# Designing a Nanobody Against an Actinomycete RidA Family Protein

Target, a RidA family protein from Actinomycetes: MNRFQQPEGLPPANGYSHVVSFSGTLVAVSGQIPMDANGQVVGADDPAEQIRQVFRNLGVALSAAGSDFTRIVKLTIYLTDMDDLSVFRKVRDEYLDPAAPPASSLIQVKGLVNPLFRVEIDALAVI

Starting nanobody, numbered sequentially along its chain: QVQLVESGGGLVQAGGSLRLSCAASGAGSSVRRWTWFRQAPGKEREFVAAVKRSDDSATYLPSVKGRFTISRDNAKNTVYLQMSSLKPEDTAVYYCGGYVRVENPDGDIKRYWGQGTQVTVSS

Predicted starting complex, target first:
Amino acid sequence: MNRFQQPEGLPPANGYSHVVSFSGTLVAVSGQIPMDANGQVVGADDPAEQIRQVFRNLGVALSAAGSDFTRIVKLTIYLTDMDDLSVFRKVRDEYLDPAAPPASSLIQVKGLVNPLFRVEIDALAVI
Amino acid sequence: QVQLVESGGGLVQAGGSLRLSCAASGAGSSVRRWTWFRQAPGKEREFVAAVKRSDDSATYLPSVKGRFTISRDNAKNTVYLQMSSLKPEDTAVYYCGGYVRVENPDGDIKRYWGQGTQVTVSS
Repeated sequence: MNRFQQPEGLPPANGYSHVVSFSGTLVAVSGQIPMDANGQVVGADDPAEQIRQVFRNLGVALSAAGSDFTRIVKLTIYLTDMDDLSVFRKVRDEYLDPAAPPASSLIQVKGLVNPLFRVEIDALAVI
Repeated sequence: QVQLVESGGGLVQAGGSLRLSCAASGAGSSVRRWTWFRQAPGKEREFVAAVKRSDDSATYLPSVKGRFTISRDNAKNTVYLQMSSLKPEDTAVYYCGGYVRVENPDGDIKRYWGQGTQVTVSS
């Protein structure tokens, strides 16, 4: 896996790599939502707790495929409110290495399947 | 420091109406997102409604949608919850919450809670 954080000719990256090249078995992780294993919403109106729960869910999903957070190639982050951007970045840095970030797309959406969800994250990874 | 103060709670008969208010004071910062939660005795705190400062989009707990209306007055830094067709199961302490942008380079948002106001719906 090779990370090209700031290739010449691209705008400054903030907390992501512009390009990640990889080979091997691809792992696709469905969008994770702020629910625990019992199906309960975690952190209603608490974006930090919601984001932590989503990252915990990502960790479980990656582990099931023999992968982990260091093997993430790309994240796609859906936020319902861009006011959560700074707290997202702080929680992300609790789980990912800032010196070796994945590729990333972060998008504001009108809503998620449950109106209490403020965040959903999917991932591409390799084994 | 921002303070949130709820008002408008009380005792009402089933089928009646109440209007809750929550005003933010202190700090000089405008609330960017308002929420209402409620907590009935022996139950966990439950989301009721939310509205942003910047647009009309509002989110409701399904069981109150169509009966409750959240609104805000940005000039007064105040949020309202108009409750209609009240039922005994709406009996709870109602809390307002407000998100305020902190002046720092990170653009952090801080959450404040009010003290709560009691709503009691009698049959």

Nobody has measured binding here: the structures and the effects of every change come from a structure prediction model.

## Step 1: Thr35→Arg + Thr59→Trp + Asp106→Ser + Ile109→Val

The starting design is the first running best, and the model cannot place it reliably on the target, so the old contacts are unknown. Thr35 lies in CDR1, Thr59 in CDR2, and Asp106 and Ile109 in CDR3. The changes add a positive charge and a large aromatic ring, remove a negative charge and trim a greasy side chain. Does this mixture help?

Prediction: the variant underperforms the start in silico, and the start stays the running best. The new side chains have no dependable placement either, so the contacts cannot say which change hurts.

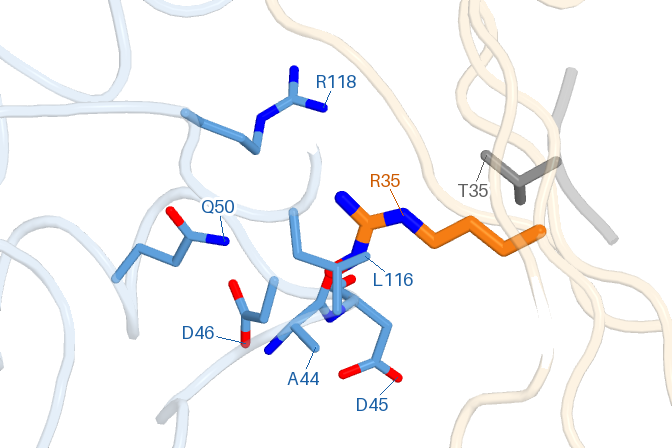
Close-up of Thr35→Arg, with the old side chain in gray, the new one in orange and target residues including Asp45, Asp46 and Arg118 in blue. These views use one predicted model apiece and draw its polar contacts as dashes; some don't hold up in repeat predictions, and the text doesn't count them.

## Step 2: Lys52→Leu + Tyr99→Arg

Lys52 of CDR2 gives up its positive charge for a greasy side chain, while Tyr99 of CDR3 trades an aromatic ring for a positive charge. Neither old residue has a trustworthy contact yet. Does moving the charge from one loop to the other pay?

Prediction: the pair is harmful, and the running best is unchanged. With no reliable placement before or after, the cause stays open.

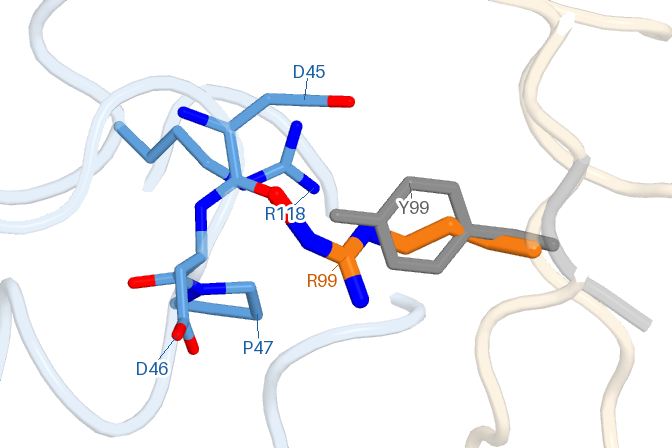
Close-up of Tyr99→Arg near target residues Asp45, Asp46, Pro47 and Arg118.

## Step 3: Asp108→Gly + Ile109→Leu

These neighbors sit in CDR3. Asp108 loses its whole side chain, charge included; Ile109 becomes the similarly sized, differently branched Leu. The contacts of the old pair are still unresolved. Can the loop spare that acid?

Prediction: the double change comes out behind, so both original residues stay. Losing the acid is the more drastic edit chemically, but no confident contact shows that it is to blame.

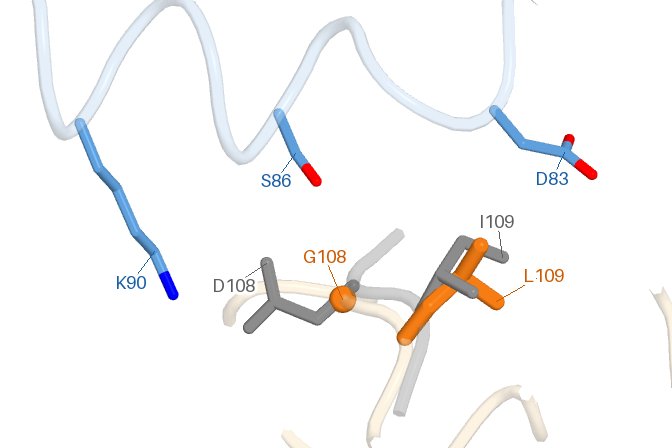
Close-up of Asp108→Gly and Ile109→Leu near target residues Asp83, Ser86 and Lys90.

## Step 4: Ala58→Thr + Tyr99→Phe + Arg101→Leu + Val102→Leu

Ala58 in CDR2 gains a small polar side chain. In CDR3, Tyr99 loses only its hydroxyl, Arg101 loses its charge, and Val102 grows slightly. What the old residues touch remains unclear. Is a greasier CDR3 an improvement?

Prediction: predicted affinity falls, and none of the four changes is carried forward. The contacts are again unresolved, so this counts against the combination, not against any one member.

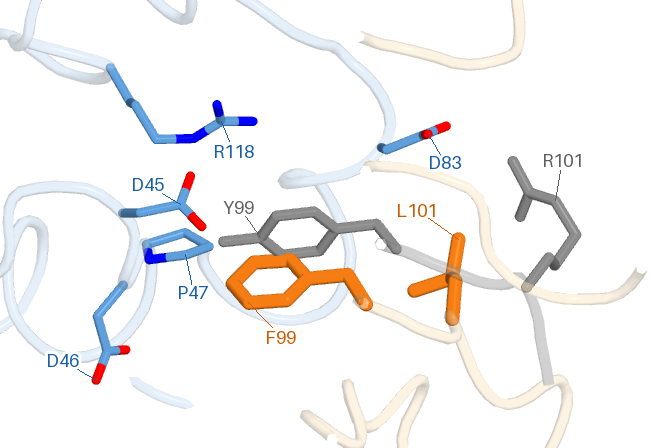
Close-up of Tyr99→Phe and Arg101→Leu near target residues Asp45, Asp46, Pro47, Asp83 and Arg118.

## Step 5: Thr35→Asn + Ser57→Leu

Thr35 in CDR1 becomes Asn, whose amide can hydrogen bond in more ways. Ser57 in CDR2 becomes the larger, greasy Leu. The old pair has no reliable contacts. What do a new amide and a new greasy group do together?

Prediction: the variant outperforms the start in silico and becomes the running best, with both changes kept. The interface can now be read: Asn35 hydrogen bonds to the target's Asp45 and rests against it, while Leu57 only grazes the target's Lys110. A polar amide suits an acidic partner, which may be part of the gain, though the two changes are not separated.

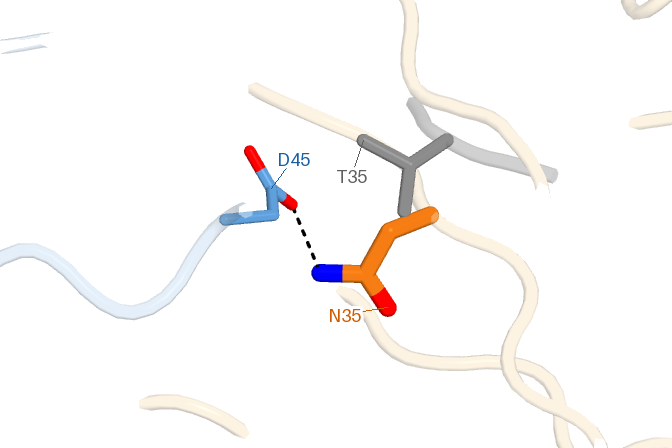
Close-up of Thr35→Asn beside target residue Asp45.

## Step 6: Asp56→Gly + Leu57→Ser

Both positions are in CDR2. Asp56 has no steady contact with the target, and Leu57 has only its glancing one with Lys110. Gly56 removes a charged side chain, and Ser57 restores the starting residue. Does it matter what sits at this edge of the loop?

Prediction: the variant comes out ahead and is the new running best, carrying Gly56, Ser57 and the earlier Asn35. Neither new residue holds a steady target contact, so the contacts do not explain the gain. They do suggest that Leu57's light touch was dispensable.

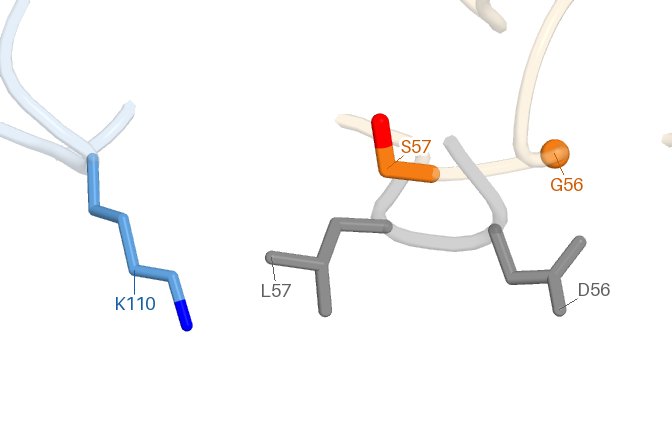
Close-up of Asp56→Gly and Leu57→Ser near target residue Lys110.

## Step 7: Asn104→Asp + Ile109→Met

In CDR3, Asn104 touches nothing steadily, while Ile109 packs against the target's Asp83. The changes add a negative charge at 104 and a longer, more flexible greasy side chain at 109. Will the loop tolerate both?

Prediction: the pair is harmful, and the running best stands. Met109 still packs against Asp83, and Asp104 finds no steady contact. Elsewhere, the binder's Arg33 loses a salt bridge with the target's Asp81, and Tyr99 loses its packing on Pro47. An extra acid facing an acidic surface is a plausible cause, but not an isolated one.

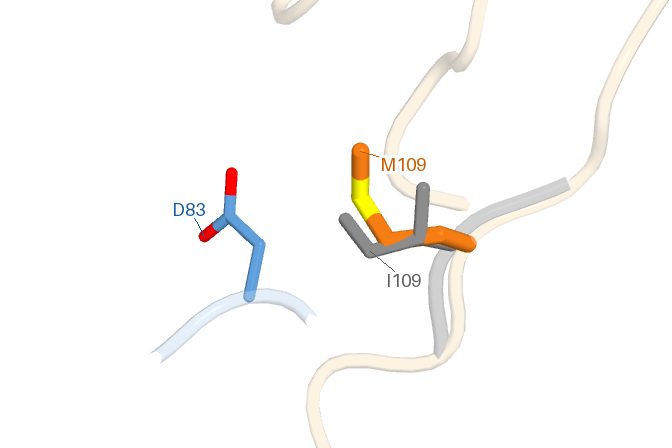
Close-up of Ile109→Met beside target residue Asp83.

## Step 8: Arg32→Phe + Arg33→Ala + Lys52→Tyr + Arg111→Phe

Four positive charges go at once. In CDR1, Arg32 forms a salt bridge with Asp83, and Arg33 bridges Asp45 and Asp81 despite sitting near the target's like-charged Arg118. Lys52 in CDR2 packs on Asp81, and Arg111 in CDR3 lightly touches Asp45 and Asp46. Can rings and a small Ala stand in?

Prediction: the variant falls far behind, and all four basic residues stay. The model no longer finds a dependable placement for the replacements. The likely reason is charge, since none of them can pair ionically with the target's Asp residues.

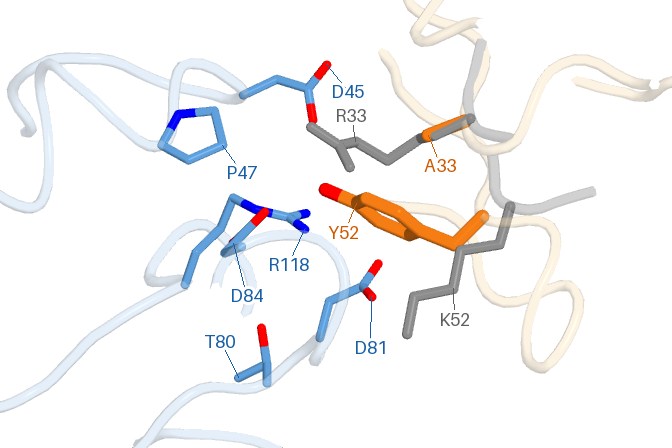
Close-up of Arg33→Ala and Lys52→Tyr, laid onto the earlier design's pose, near target residues Asp45, Asp81, Asp84 and Arg118.

## Step 9: Tyr99→Trp + Arg101→Tyr

Both residues are in CDR3. Tyr99's side chain hydrogen bonds to the backbone of Asp45 and packs on Pro47; Arg101 forms a salt bridge with Asp83. Would two larger or more aromatic groups grip better?

Prediction: predicted affinity drops sharply, and the running best does not move. Trp99 keeps the backbone hydrogen bond and packs on Asp46 and Pro47. Tyr101 packs on Asp83 and hydrogen bonds to Asp84, but the salt bridge is gone. Lys52 gains one with Asp81, while Asp108 loses its hydrogen bond to Ser86. Losing Arg101's charge may outweigh the new contacts.

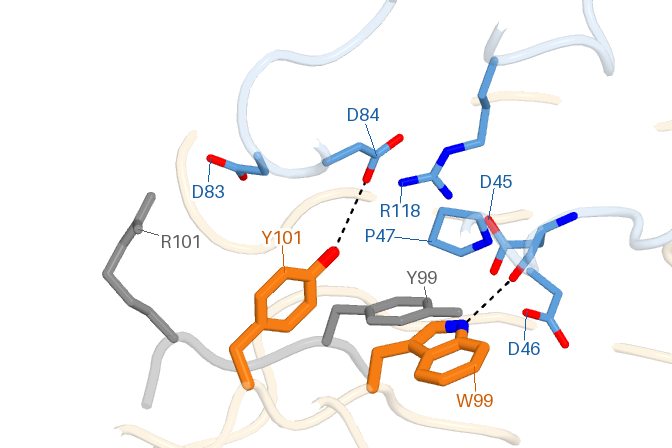
Close-up of Tyr99→Trp and Arg101→Tyr near target residues Asp45, Pro47, Asp83 and Asp84.

## Step 10: Thr59→Leu + Ile109→Arg

Thr59 in CDR2 packs on the target's Pro115, and Ile109 in CDR3 packs on Asp83. Leu59 is bulkier and greasier; Arg109 brings a positive charge toward an acid. Is another basic residue welcome here?

Prediction: the double change is strongly harmful, and Thr59 and Ile109 remain. The model loses its confident placement of both positions. Arg109 has the right charge for Asp83, so charge alone evidently does not rescue this pair; size or fit may be the problem.

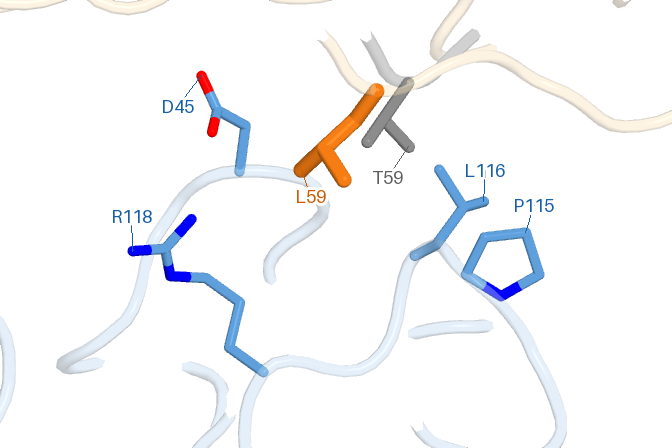
Close-up of Thr59→Leu near target residues Asp45, Pro115, Leu116 and Arg118.

## Step 11: Ala58→Thr + Val102→Leu + Glu103→Pro + Ile109→Met

Ala58 in CDR2 and Val102 and Glu103 in CDR3 have no steady target contacts; Ile109 packs on Asp83. The set alters one contact residue and three bystanders, removing an acid and adding a rigid Pro. Can changes mostly away from the target matter?

Prediction: the set is helpful, and all four changes join the running best. Met109 still packs on Asp83, and the other three still touch nothing steadily. Lys52 gains a salt bridge with Asp81, though Asn35 loses its packing on Asp45 and Thr59 its packing on Pro115. The new ion pair may contribute, but no single change earns the credit.

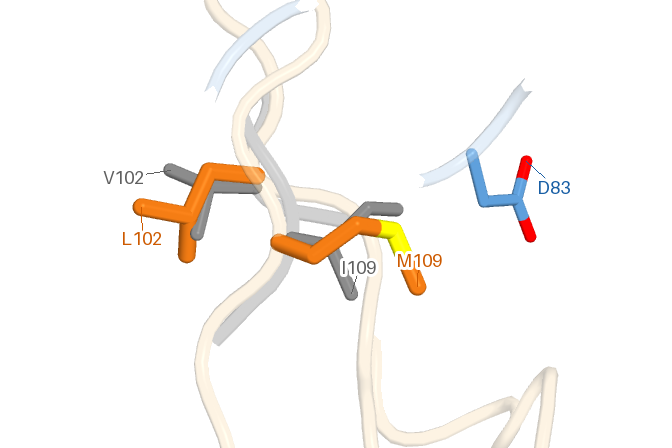
Close-up of Val102→Leu and Ile109→Met near target residue Asp83.

## Step 12: Lys52→Arg + Arg111→Tyr

Lys52 forms its salt bridge with Asp81. Arg111's side chain now hydrogen bonds to the backbone of Asp45 and forms salt bridges with Asp45 and Asp46. One change keeps the positive charge; the other swaps it for an aromatic ring. Is that enough?

Prediction: the variant trails by a wide margin, and both old residues stay. Neither replacement has a confident placement. Tyr111 cannot form the ionic contacts of Arg111, a likely cause, although Lys52→Arg cannot be cleared.

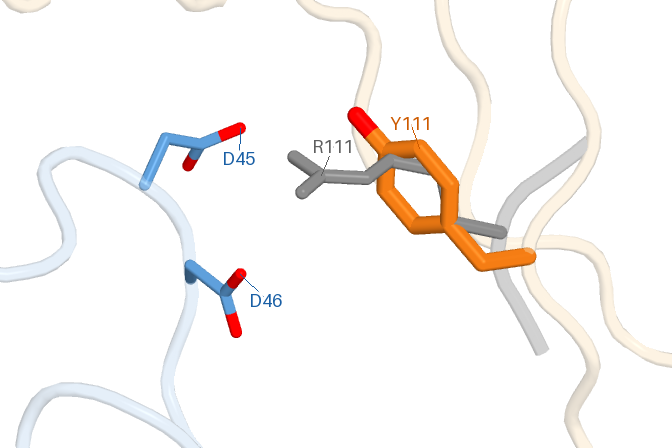
Close-up of Arg111→Tyr, laid onto the earlier design's pose, near target residues Asp45 and Asp46.

## Step 13: Arg33→Tyr + Lys52→Asp

Arg33 forms a salt bridge with Asp45, still close to Arg118, and Lys52 pairs with Asp81. Tyr33 would relieve the crowding of like charges; Asp52 reverses a charge. Which consideration prevails?

Prediction: predicted affinity falls steeply, and the running best holds. Confident contacts vanish at both positions. Asp52 would set acid against acid, a probable source of repulsion, and Tyr33 gives up an ion pair.

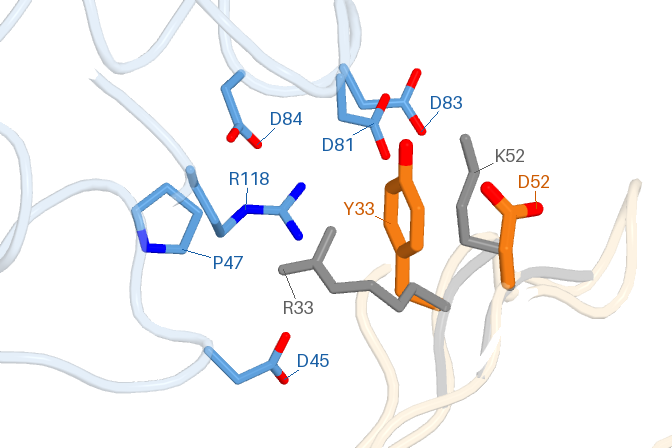
Close-up of Arg33→Tyr and Lys52→Asp, laid onto the earlier design's pose, near target residues Asp45, Asp81 and Arg118.

## Step 14: Asn35→Thr + Tyr99→Phe + Leu102→Val + Met109→Leu

Asn35 now merely brushes Asp45, Tyr99 hydrogen bonds to that residue's backbone, Leu102 has no steady contact, and Met109 packs on Asp83. Three changes restore or resemble earlier residues; Tyr99→Phe deletes a hydroxyl. Are such modest swaps harmless?

Prediction: far from neutral, the set underperforms badly in silico and is dropped. Thr35 packs on Asp45 and Leu109 on Asp83, while Thr59 shifts from Leu116 to Pro115. Phe99 only skims Asp45 and Pro47. Without a hydroxyl it cannot make Tyr99's hydrogen bond, which may explain part of the loss.

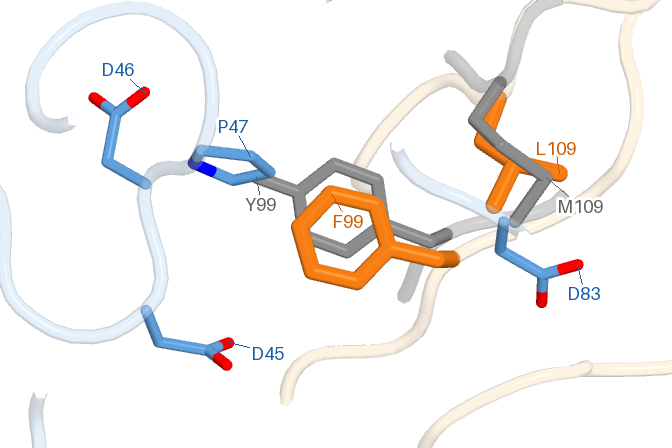
Close-up of Tyr99→Phe and Met109→Leu near target residues Asp45, Asp46, Pro47 and Asp83.

## Step 15: Arg33→Asp + Thr59→Leu + Asp108→Ser + Arg111→Lys

Arg33 pairs with Asp45, and Thr59 packs on Leu116. Asp108 hydrogen bonds to Ser86 and forms a salt bridge with the target's Lys90, while Arg111 holds Asp45 and Asp46. Only Lys111 preserves the old charge. Does the interface survive?

Prediction: the variant is severely harmful, and all four residues stay. No confident contact remains at any of these positions. Reversing the charge at 33 and removing it at 108 both work against the earlier ion pairs, a reasonable but unseparated explanation.

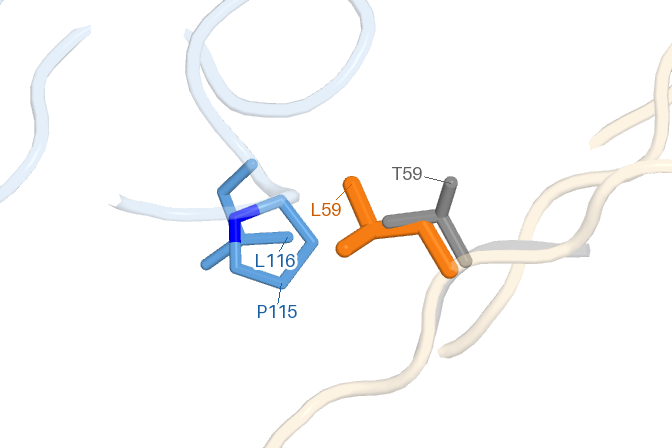
Close-up of Thr59→Leu, laid onto the earlier design's pose, near target residues Pro115 and Leu116.

## Step 16: Arg33→Ile + Thr59→Val

Arg33 keeps its salt bridge with Asp45 beside Arg118, and Thr59 packs on Leu116. Ile33 is greasy and uncharged; Val59 is close to Thr in size but lacks its hydroxyl. Does a greasier surface suit these two spots?

Prediction: the pair lands far behind the running best, which is kept. Both positions lose their confident contacts. Ile33 cannot pair with Asp45, the likelier cause, but the effect of Val59 is not isolated.

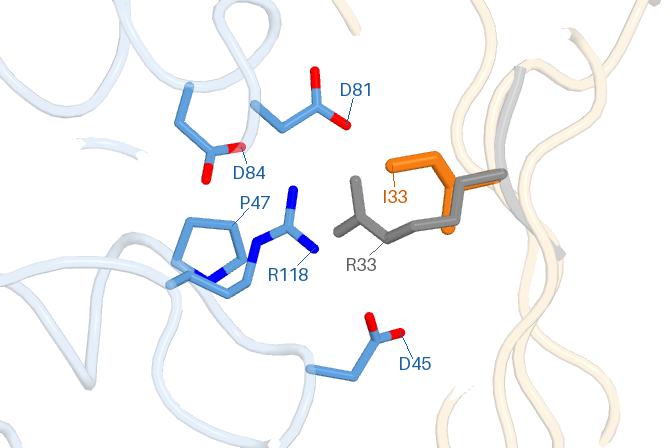
Close-up of Arg33→Ile, laid onto the earlier design's pose, near target residues Asp45, Asp81 and Arg118.

## The overall best design

The overall best is the design from step 11. It differs from the start by Asn35, Gly56, Thr58, Leu102, Pro103 and Met109, and it is predicted to be far better, with moderate confidence in its interface.

Best design: QVQLVESGGGLVQAGGSLRLSCAASGAGSSVRRWNWFRQAPGKEREFVAAVKRSDGSTTYLPSVKGRFTISRDNAKNTVYLQMSSLKPEDTAVYYCGGYVRLPNPDGDMKRYWGQGTQVTVSS

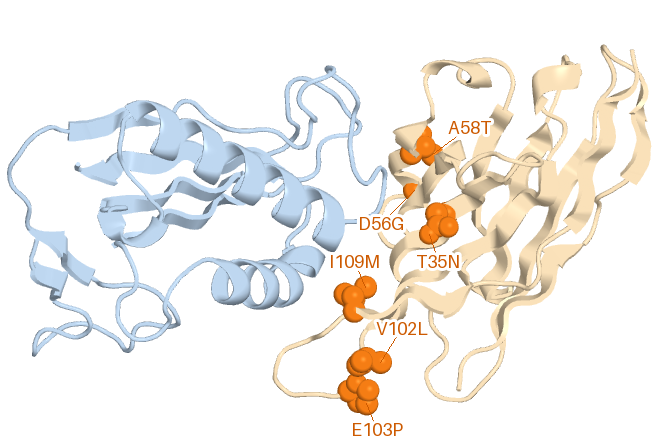
The whole final complex, with the target in pale blue, the binder in pale orange and the side chains that differ from the start as orange spheres.

## What this target wants from a binder

The predictions favor a basic binder surface facing the target's acidic patch. Arg32 and Arg101 pair with Asp83, Arg33 with Asp45, Lys52 with Asp81, and Arg111 with Asp45 and Asp46. Every set that replaced one of these residues did worse, even when Lys52→Arg or Arg111→Lys kept the charge, though always alongside other changes. Keep the existing residues, and above all avoid acids at 33 and 52.

One acid belongs: Asp108, which reaches Ser86 and Lys90. Tyr99 is best left as Tyr, since Phe, Trp and Arg all came with losses. Thr59 packs on Leu116, where sets containing Leu, Val or Trp fared worse. Framework residues Phe37 and Phe47 add packing around Asp45, with Phe47 also reaching Ala44 and Leu116; neither was varied.

Position 109 favors a greasy side chain against Asp83. Met appeared in one losing set and one winning set, so its value depends on context or on its companions. Asn35 arrived with a gain, but its contact later weakened. The benefits at 56, 58, 102 and 103 have no visible explanation at the interface, so they are best treated as a package and tested one by one.